# Fitting a minibinder to a Gcp-like domain

The site on this Gcp-like domain-containing protein from Candidatus Falkowbacteria posed a mixed chemical problem. A binder had to cover a helical surface of alanines, leucines and a tyrosine, beside a loop tryptophan, while accommodating an arginine and several acidic side chains. All structures and outcomes described here were computed, and none was measured.

Target sequence: MNLVIATENNKYFAVGLGGRKLQSFEILEERYQQSERLLDEIEKIIKKDKNELSDLGRIIVVIGPGDFSALRIGVATANALAYSLGIEVVGVRLNTWWLYLSYEQRLKKVWKVGLRQAQADTSKVKWVEPEYGREPNIG

Starting binder, a 68-residue helical minibinder: DEEELKEFIKFIFSLAREGGGKRYEDLIFAAYEIKVIILVAKRAGNKPLEKAAEKLLKEVKEELKKLQ

The predicted pose of the binder on its target:
Amino acid sequence: MNLVIATENNKYFAVGLGGRKLQSFEILEERYQQSERLLDEIEKIIKKDKNELSDLGRIIVVIGPGDFSALRIGVATANALAYSLGIEVVGVRLNTWWLYLSYEQRLKKVWKVGLRQAQADTSKVKWVEPEYGREPNIG
Amino acid sequence: DEEELKEFIKFIFSLAREGGGKRYEDLIFAAYEIKVIILVAKRAGNKPLEKAAEKLLKEVKEELKKLQ
């Protein structure tokens, strides 16, 4: 069973659950993203499907481009879950053309790309990095 | 598996260094990431990870005190 996490901006975050296809998902409008809130929603969607965290076999997470602070929350949560559960994590880079899609359609693209990347890469990746969408102190 | 956790946390430190380069800022970022690990370990019921991450957070906080 796969989990997808998308936190590429600070206005919305998304979680999704499924097998070969994305079966359940939530798009949540939240100005402040915190790991406690993200974890609460992940546990809720898993419980809604009558599953447990231990049923996860892979995590797909958006690594960018986007707001680095928001991306960091999703990536840190995905890495910590994957490490704690002993499962792989797959990072997905958003395509700029996906900016024209609804959040639901974008999440489905992330799902499809993440699964294809996992199938193509036979080595298990222990953790992923967010991509820098830089704003170092430009004053 | 304490050694593997240390490697994971070294990876977290490397992410912090890429974000700014100053030791103080690197440690602040690392502390945040370790707090996320503690939260996840508590929710997953992973007591060994929780305990190891709390120990590492204490070490990071001690390093922060040396810089202030």

The binder's first helix lay against the target's Tyr83 and the loop around Trp127. Its second helix crossed Ala76 and Ala80 and formed salt bridges with Arg72, Asp40 and Glu43. Each design was made from, and compared with, the best one so far, called the working design.

## 1. I12V

Ile12, in the binder's first helix, had no steady target contact. With I12V, predicted association was on par with the working design, and the change was not kept. Valine also stayed clear of the target, so the missing methyl group probably mattered little, although the binder's Asp1 gained a backbone hydrogen bond to Tyr83.

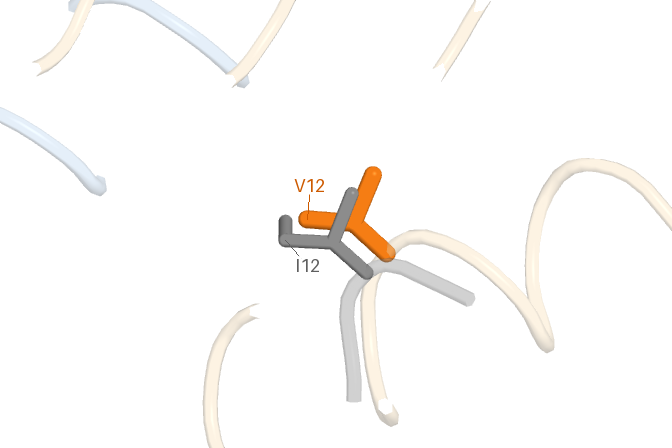
I12V, with no target residue close enough to draw; close-ups show the old side chain in gray, the new in orange and target residues in blue. Only one of the repeated predictions is pictured each time, with dashes for its possible hydrogen bonds; the description keeps to bonds found in a majority of the models.

## 2. E18P

The binder's loop residue Glu18 packed against and hydrogen-bonded to the target's Tyr132, near the like-charged Glu129. Introducing E18P left predicted affinity about the same, and it was not adopted. Proline packed against Phe68 and Tyr132. Nonpolar contact and relief of repulsion may have offset the lost hydrogen bond.

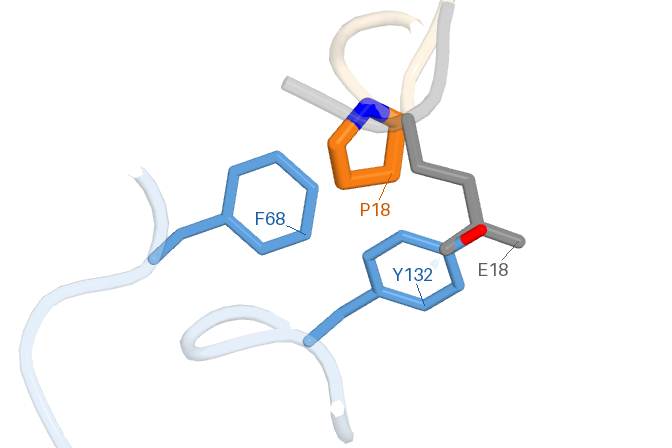
E18P beside target Phe68 and Tyr132, with the old binder laid onto the new pose.

## 3. A30G

Ala30, in the binder's second helix, made no lasting contact with the target. Computed affinity rose sharply with A30G, which became the working design. Glycine only grazed the target's Arg72, and the binder's Leu15 lost its backbone hydrogen bond to Tyr132. These contacts did not explain the gain. Glycine usually destabilizes helices, but removing the methyl group may have let the binder settle differently.

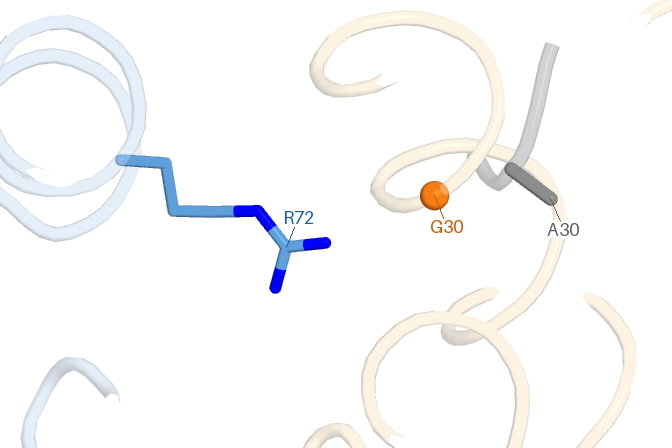
A30G beside target Arg72.

## 4. E4Y and L15K

In the binder's first helix, Glu4 rested on the target's Tyr83 and Trp127, and Leu15 on Glu129. Together, E4Y and L15K greatly weakened predicted binding and were discarded. The complex could not be modelled with confidence, so no new contacts could be assigned, and neither change could be singled out.

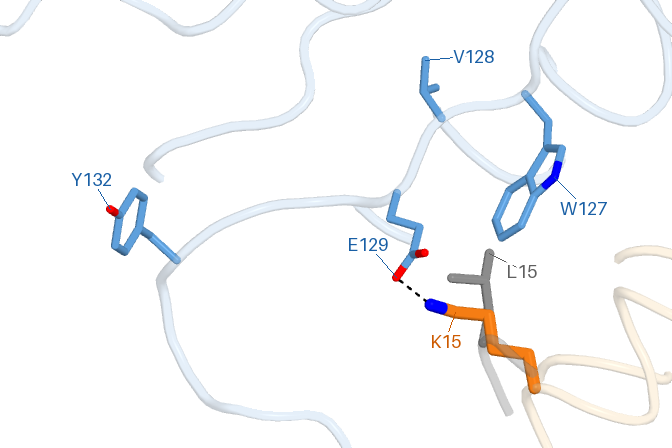
L15K with target Trp127, Val128, Glu129 and Tyr132.

## 5. L15M and L49M

The binder's Leu15 lay against Glu129, and Leu49, in its third helix, against Tyr83. Next to the working design, the L15M/L49M variant was predicted to bind far worse and was dropped. Met15 touched Pro130 instead, Met49 reached Tyr83 and Ser84, and the binder's Glu33 stopped packing against Arg72. Flexible methionine may have supported the interface less well than branched leucine, at either position or both.

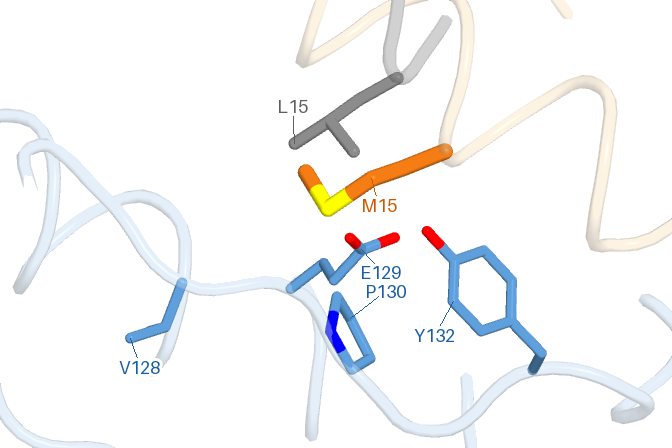
L15M with target Val128, Glu129, Pro130 and Tyr132.

## 6. L15A and L49E

L15A and L49E replaced the same leucines, which contacted the target's Glu129 and Tyr83. Modelled in complex, this variant appeared a much weaker binder and was set aside. Ala15 still touched Glu129, while Glu49 touched Tyr83 and hydrogen-bonded to Ser84.

The pose shifted, however. The binder's Tyr32 gained contact with Ser35 and its Val36 moved from Thr77 to Ala80, while Glu7 and Glu33 lost their packing on Trp127 and Arg72, respectively. One or both leucines probably helped hold the binder in register.

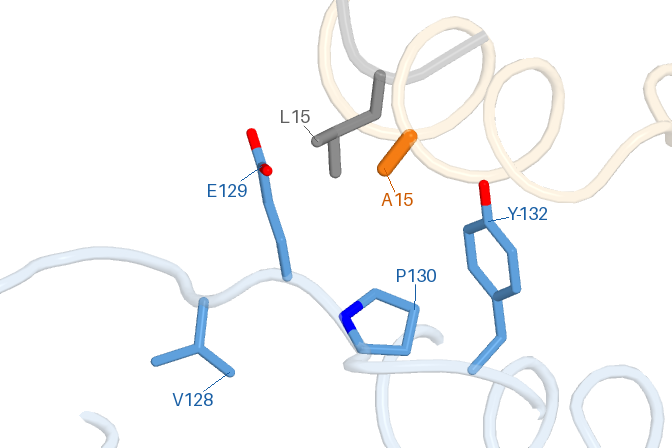
L15A with target Val128, Glu129, Pro130 and Tyr132.

## 7. E4I

The binder's Glu4 lay against both Tyr83 and Trp127. With E4I alone, predicted association was strongly disfavored, and glutamate was retained. Isoleucine touched only Tyr83. A nonpolar, beta-branched side chain may have been ill suited to this position near the start of the helix, even beside aromatic target residues.

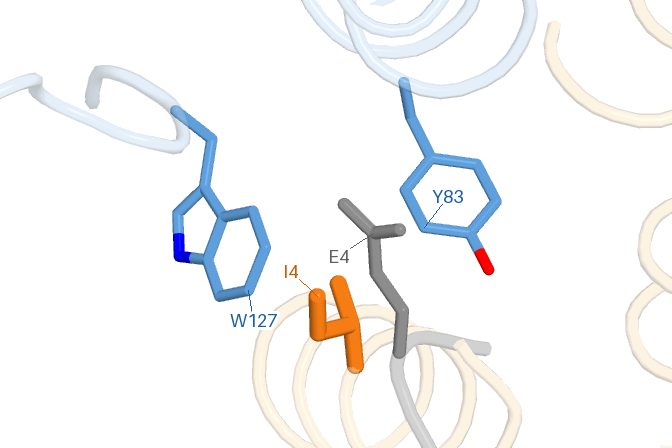
E4I with target Tyr83 and Trp127.

## 8. E4R and R43I

The binder's Glu4 contacted Tyr83 and Trp127, while Arg43, in its second helix, lay on Leu39 and formed salt bridges with Asp40 and Glu43. Introducing E4R and R43I left computed affinity essentially unchanged, and neither was carried forward.

Arg4 packed against Tyr83 and hydrogen-bonded to its backbone. Ile43 gave up the salt bridges but packed against the target's Leu39 and Glu43. Either both changes were tolerated or their effects cancelled.

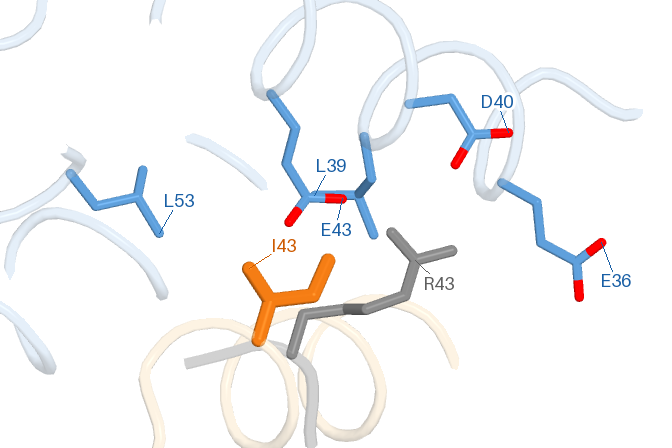
R43I with target Glu36, Leu39, Asp40, Glu43 and Leu53.

## 9. E18D and E33R

The binder's Glu18 now only brushed Tyr132, whereas Glu33, in its second helix, packed against Arg72 and Ala76 and formed a salt bridge with Arg72. Predicted affinity fell steeply with E18D and E33R, and both were rejected. Asp18 packed against and hydrogen-bonded to Tyr132, but Arg33 hardly reached Arg72 or Ala76. Replacing an ion pair with two positive charges was the likelier cause, although it was not tested alone.

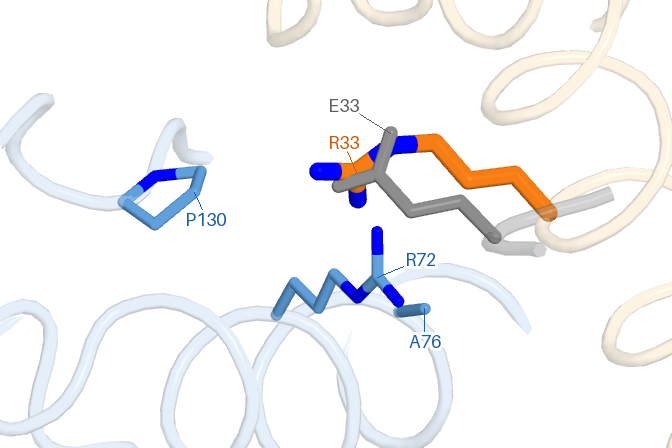
E33R with target Arg72, Ala76 and Pro130.

## 10. I37L

Ile37, in the binder's second helix, sat on the target's Ala80. I37L greatly weakened modelled binding and was not kept. Leucine touched the same alanine, which pointed to shape as the cause. Branching one carbon farther from the backbone may have placed bulk where this close-fitting surface had little room.

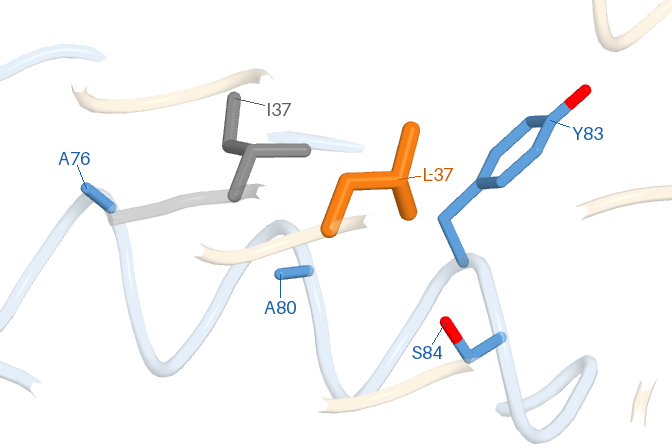
I37L with target Ala76, Ala80, Tyr83 and Ser84.

## 11. L39M

The binder's Leu39, in the second helix, packed against the target's Glu36 and Leu39. The L39M variant was predicted to bind about as well as the working design, which stayed in place. Methionine kept both partners, suggesting that this position accepted some variation in nonpolar shape.

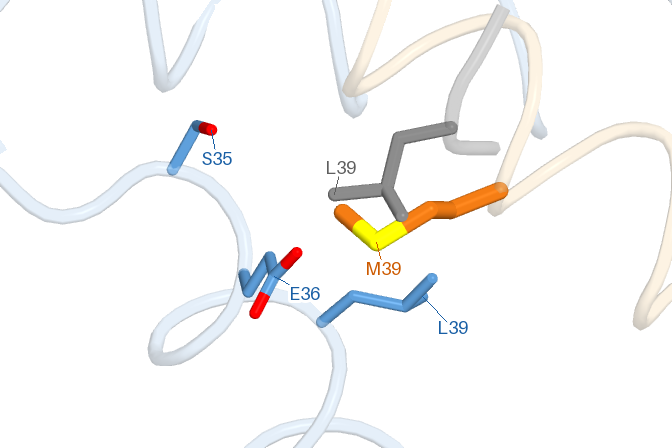
L39M with target Ser35, Glu36 and Leu39.

## 12. R23N and N46D

The binder's Arg23, in the second helix, had no steady target contact, and its loop residue Asn46 lightly touched Tyr83 and Ser84. Modelled in complex, the R23N/N46D variant appeared a stronger binder and became the working design. Asn23 remained off the interface, while Asp46 packed against Ser84 and hydrogen-bonded to it. A carboxylate is a good hydrogen-bond acceptor, which plausibly explained the gain, but an indirect contribution from R23N could not be excluded.

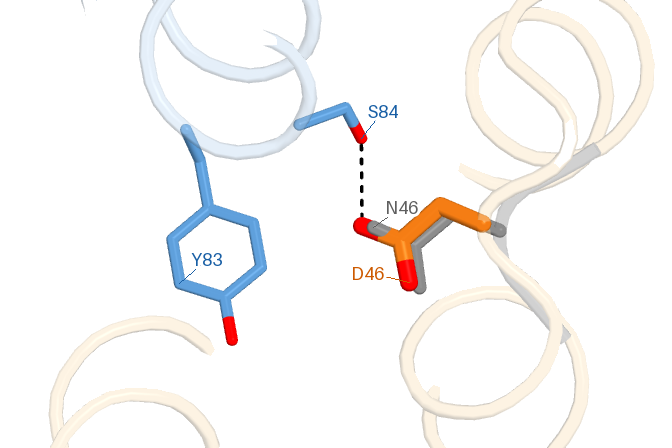
N46D with target Tyr83 and Ser84.

## 13. D26E

Asp26, in the binder's second helix, did not consistently touch the target. With D26E, predicted association was comparable to that of the working design, and aspartate stayed. The longer glutamate just reached the target's Arg72 without forming a salt bridge, apparently too slight a contact to matter.

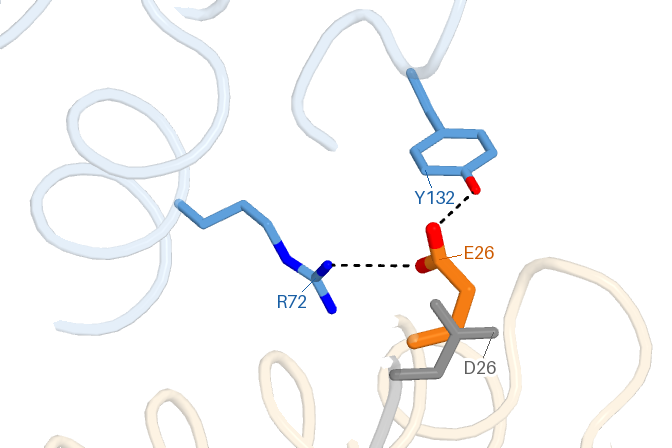
D26E with target Arg72 and Tyr132.

## 14. F29L

Phe29, in the binder's second helix, rested on the target's Ser69. Introducing F29L left predicted affinity about level, and it was not retained. Leucine packed against Arg72 instead. One nonpolar contact seemingly substituted for another, so an aromatic ring did not appear essential.

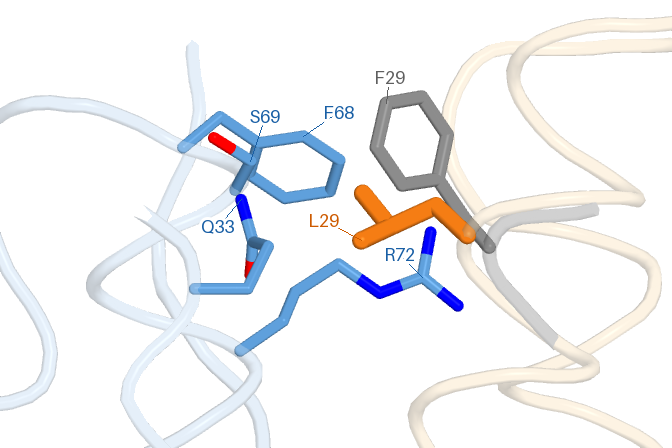
F29L with target Gln33, Phe68, Ser69 and Arg72.

## 15. E4N

The binder's Glu4 still packed against Tyr83 and Trp127. With E4N, computed affinity roughly matched the working design, which was kept. Asparagine touched only Tyr83, as isoleucine had, so losing Trp127 could not by itself explain the cost of E4I. Glutamate, asparagine and, in a paired change, arginine were all tolerated, suggesting that polarity mattered more than charge.

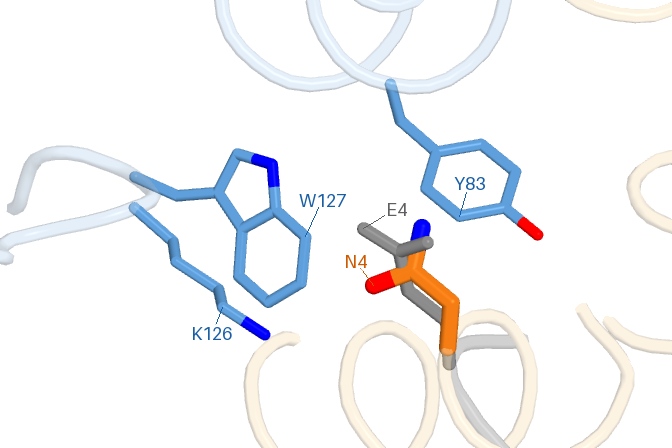
E4N with target Tyr83, Lys126 and Trp127.

## 16. I37V

The binder's Ile37 remained against the target's Ala80. I37V improved predicted binding and was carried forward. Valine preserved that contact and isoleucine's beta branch with one carbon fewer. Taken with the leucine result, this suggested that a compact side chain seated the helix best over the alanine.

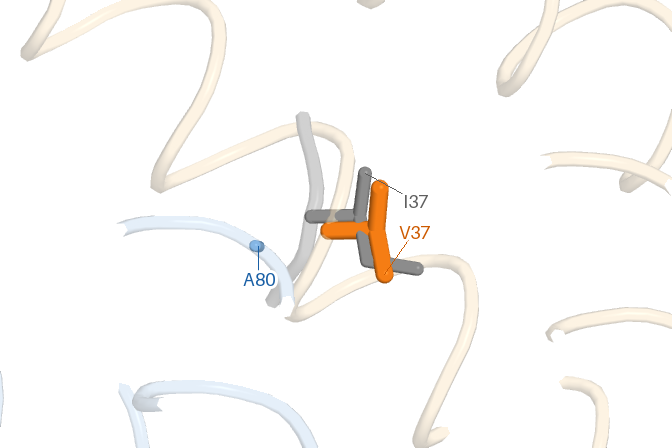
I37V beside target Ala80.

## 17. D26E with Val37 present

In the updated working design, the binder's Asp26 grazed the target's Arg72. The D26E variant was again predicted to bind about equally well and was not adopted. Glutamate also made only glancing contact, so its extra length seemed to offer little. Elsewhere, the binder's Tyr32 gained a hydrogen bond to Ser35.

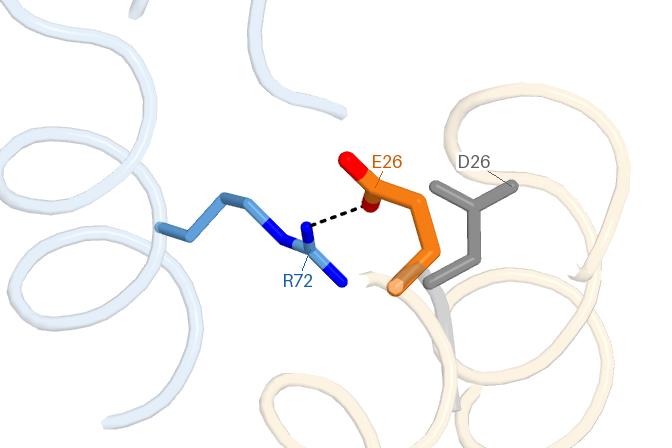
D26E beside target Arg72.

## What this target wants from a binder

Design 16 was the best overall, carrying R23N, A30G, I37V and N46D. It was predicted to bind far better than the starting binder, through a confidently modelled interface.

Final sequence: DEEELKEFIKFIFSLAREGGGKNYEDLIFGAYEIKVVILVAKRAGDKPLEKAAEKLLKEVKEELKKLQ

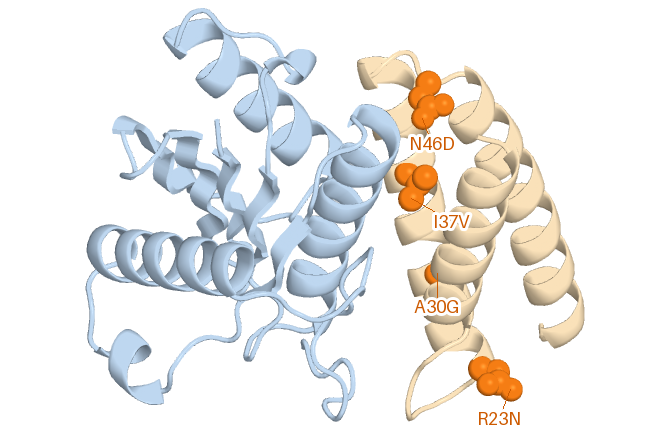
The final complex, with the target in pale blue, the binder in pale orange and side chains that differ from the start as orange spheres.

The predictions favored compact nonpolar side chains at the center, where the binder's Val36, Val37 and Val40 covered the target's Ala76, Thr77, Ala80 and Leu81. Its Phe8 and Phe11 packed against Trp127, and Leu5, Phe8 and Leu49 against Tyr83. Of the valine and phenylalanine positions here, only 37 was varied, so the roles of the others were inferred from contacts.

Around this core, the predictions favored glycine at binder position 30 and a polar residue at position 4. Evidence from paired changes also supported glutamate at 33 opposite Arg72, aspartate at 46 beside Ser84, and keeping the leucines at 15 and 49. Positions 12, 18, 26, 29 and 39 tolerated the single changes tried, and the salt bridges of Arg43 could be given up when E4R was also present.

The predictions argued against leucine at 37, isoleucine at 4 and, less directly, a positive charge facing Arg72 or replacing both supporting leucines' positions together with changes like those tried here.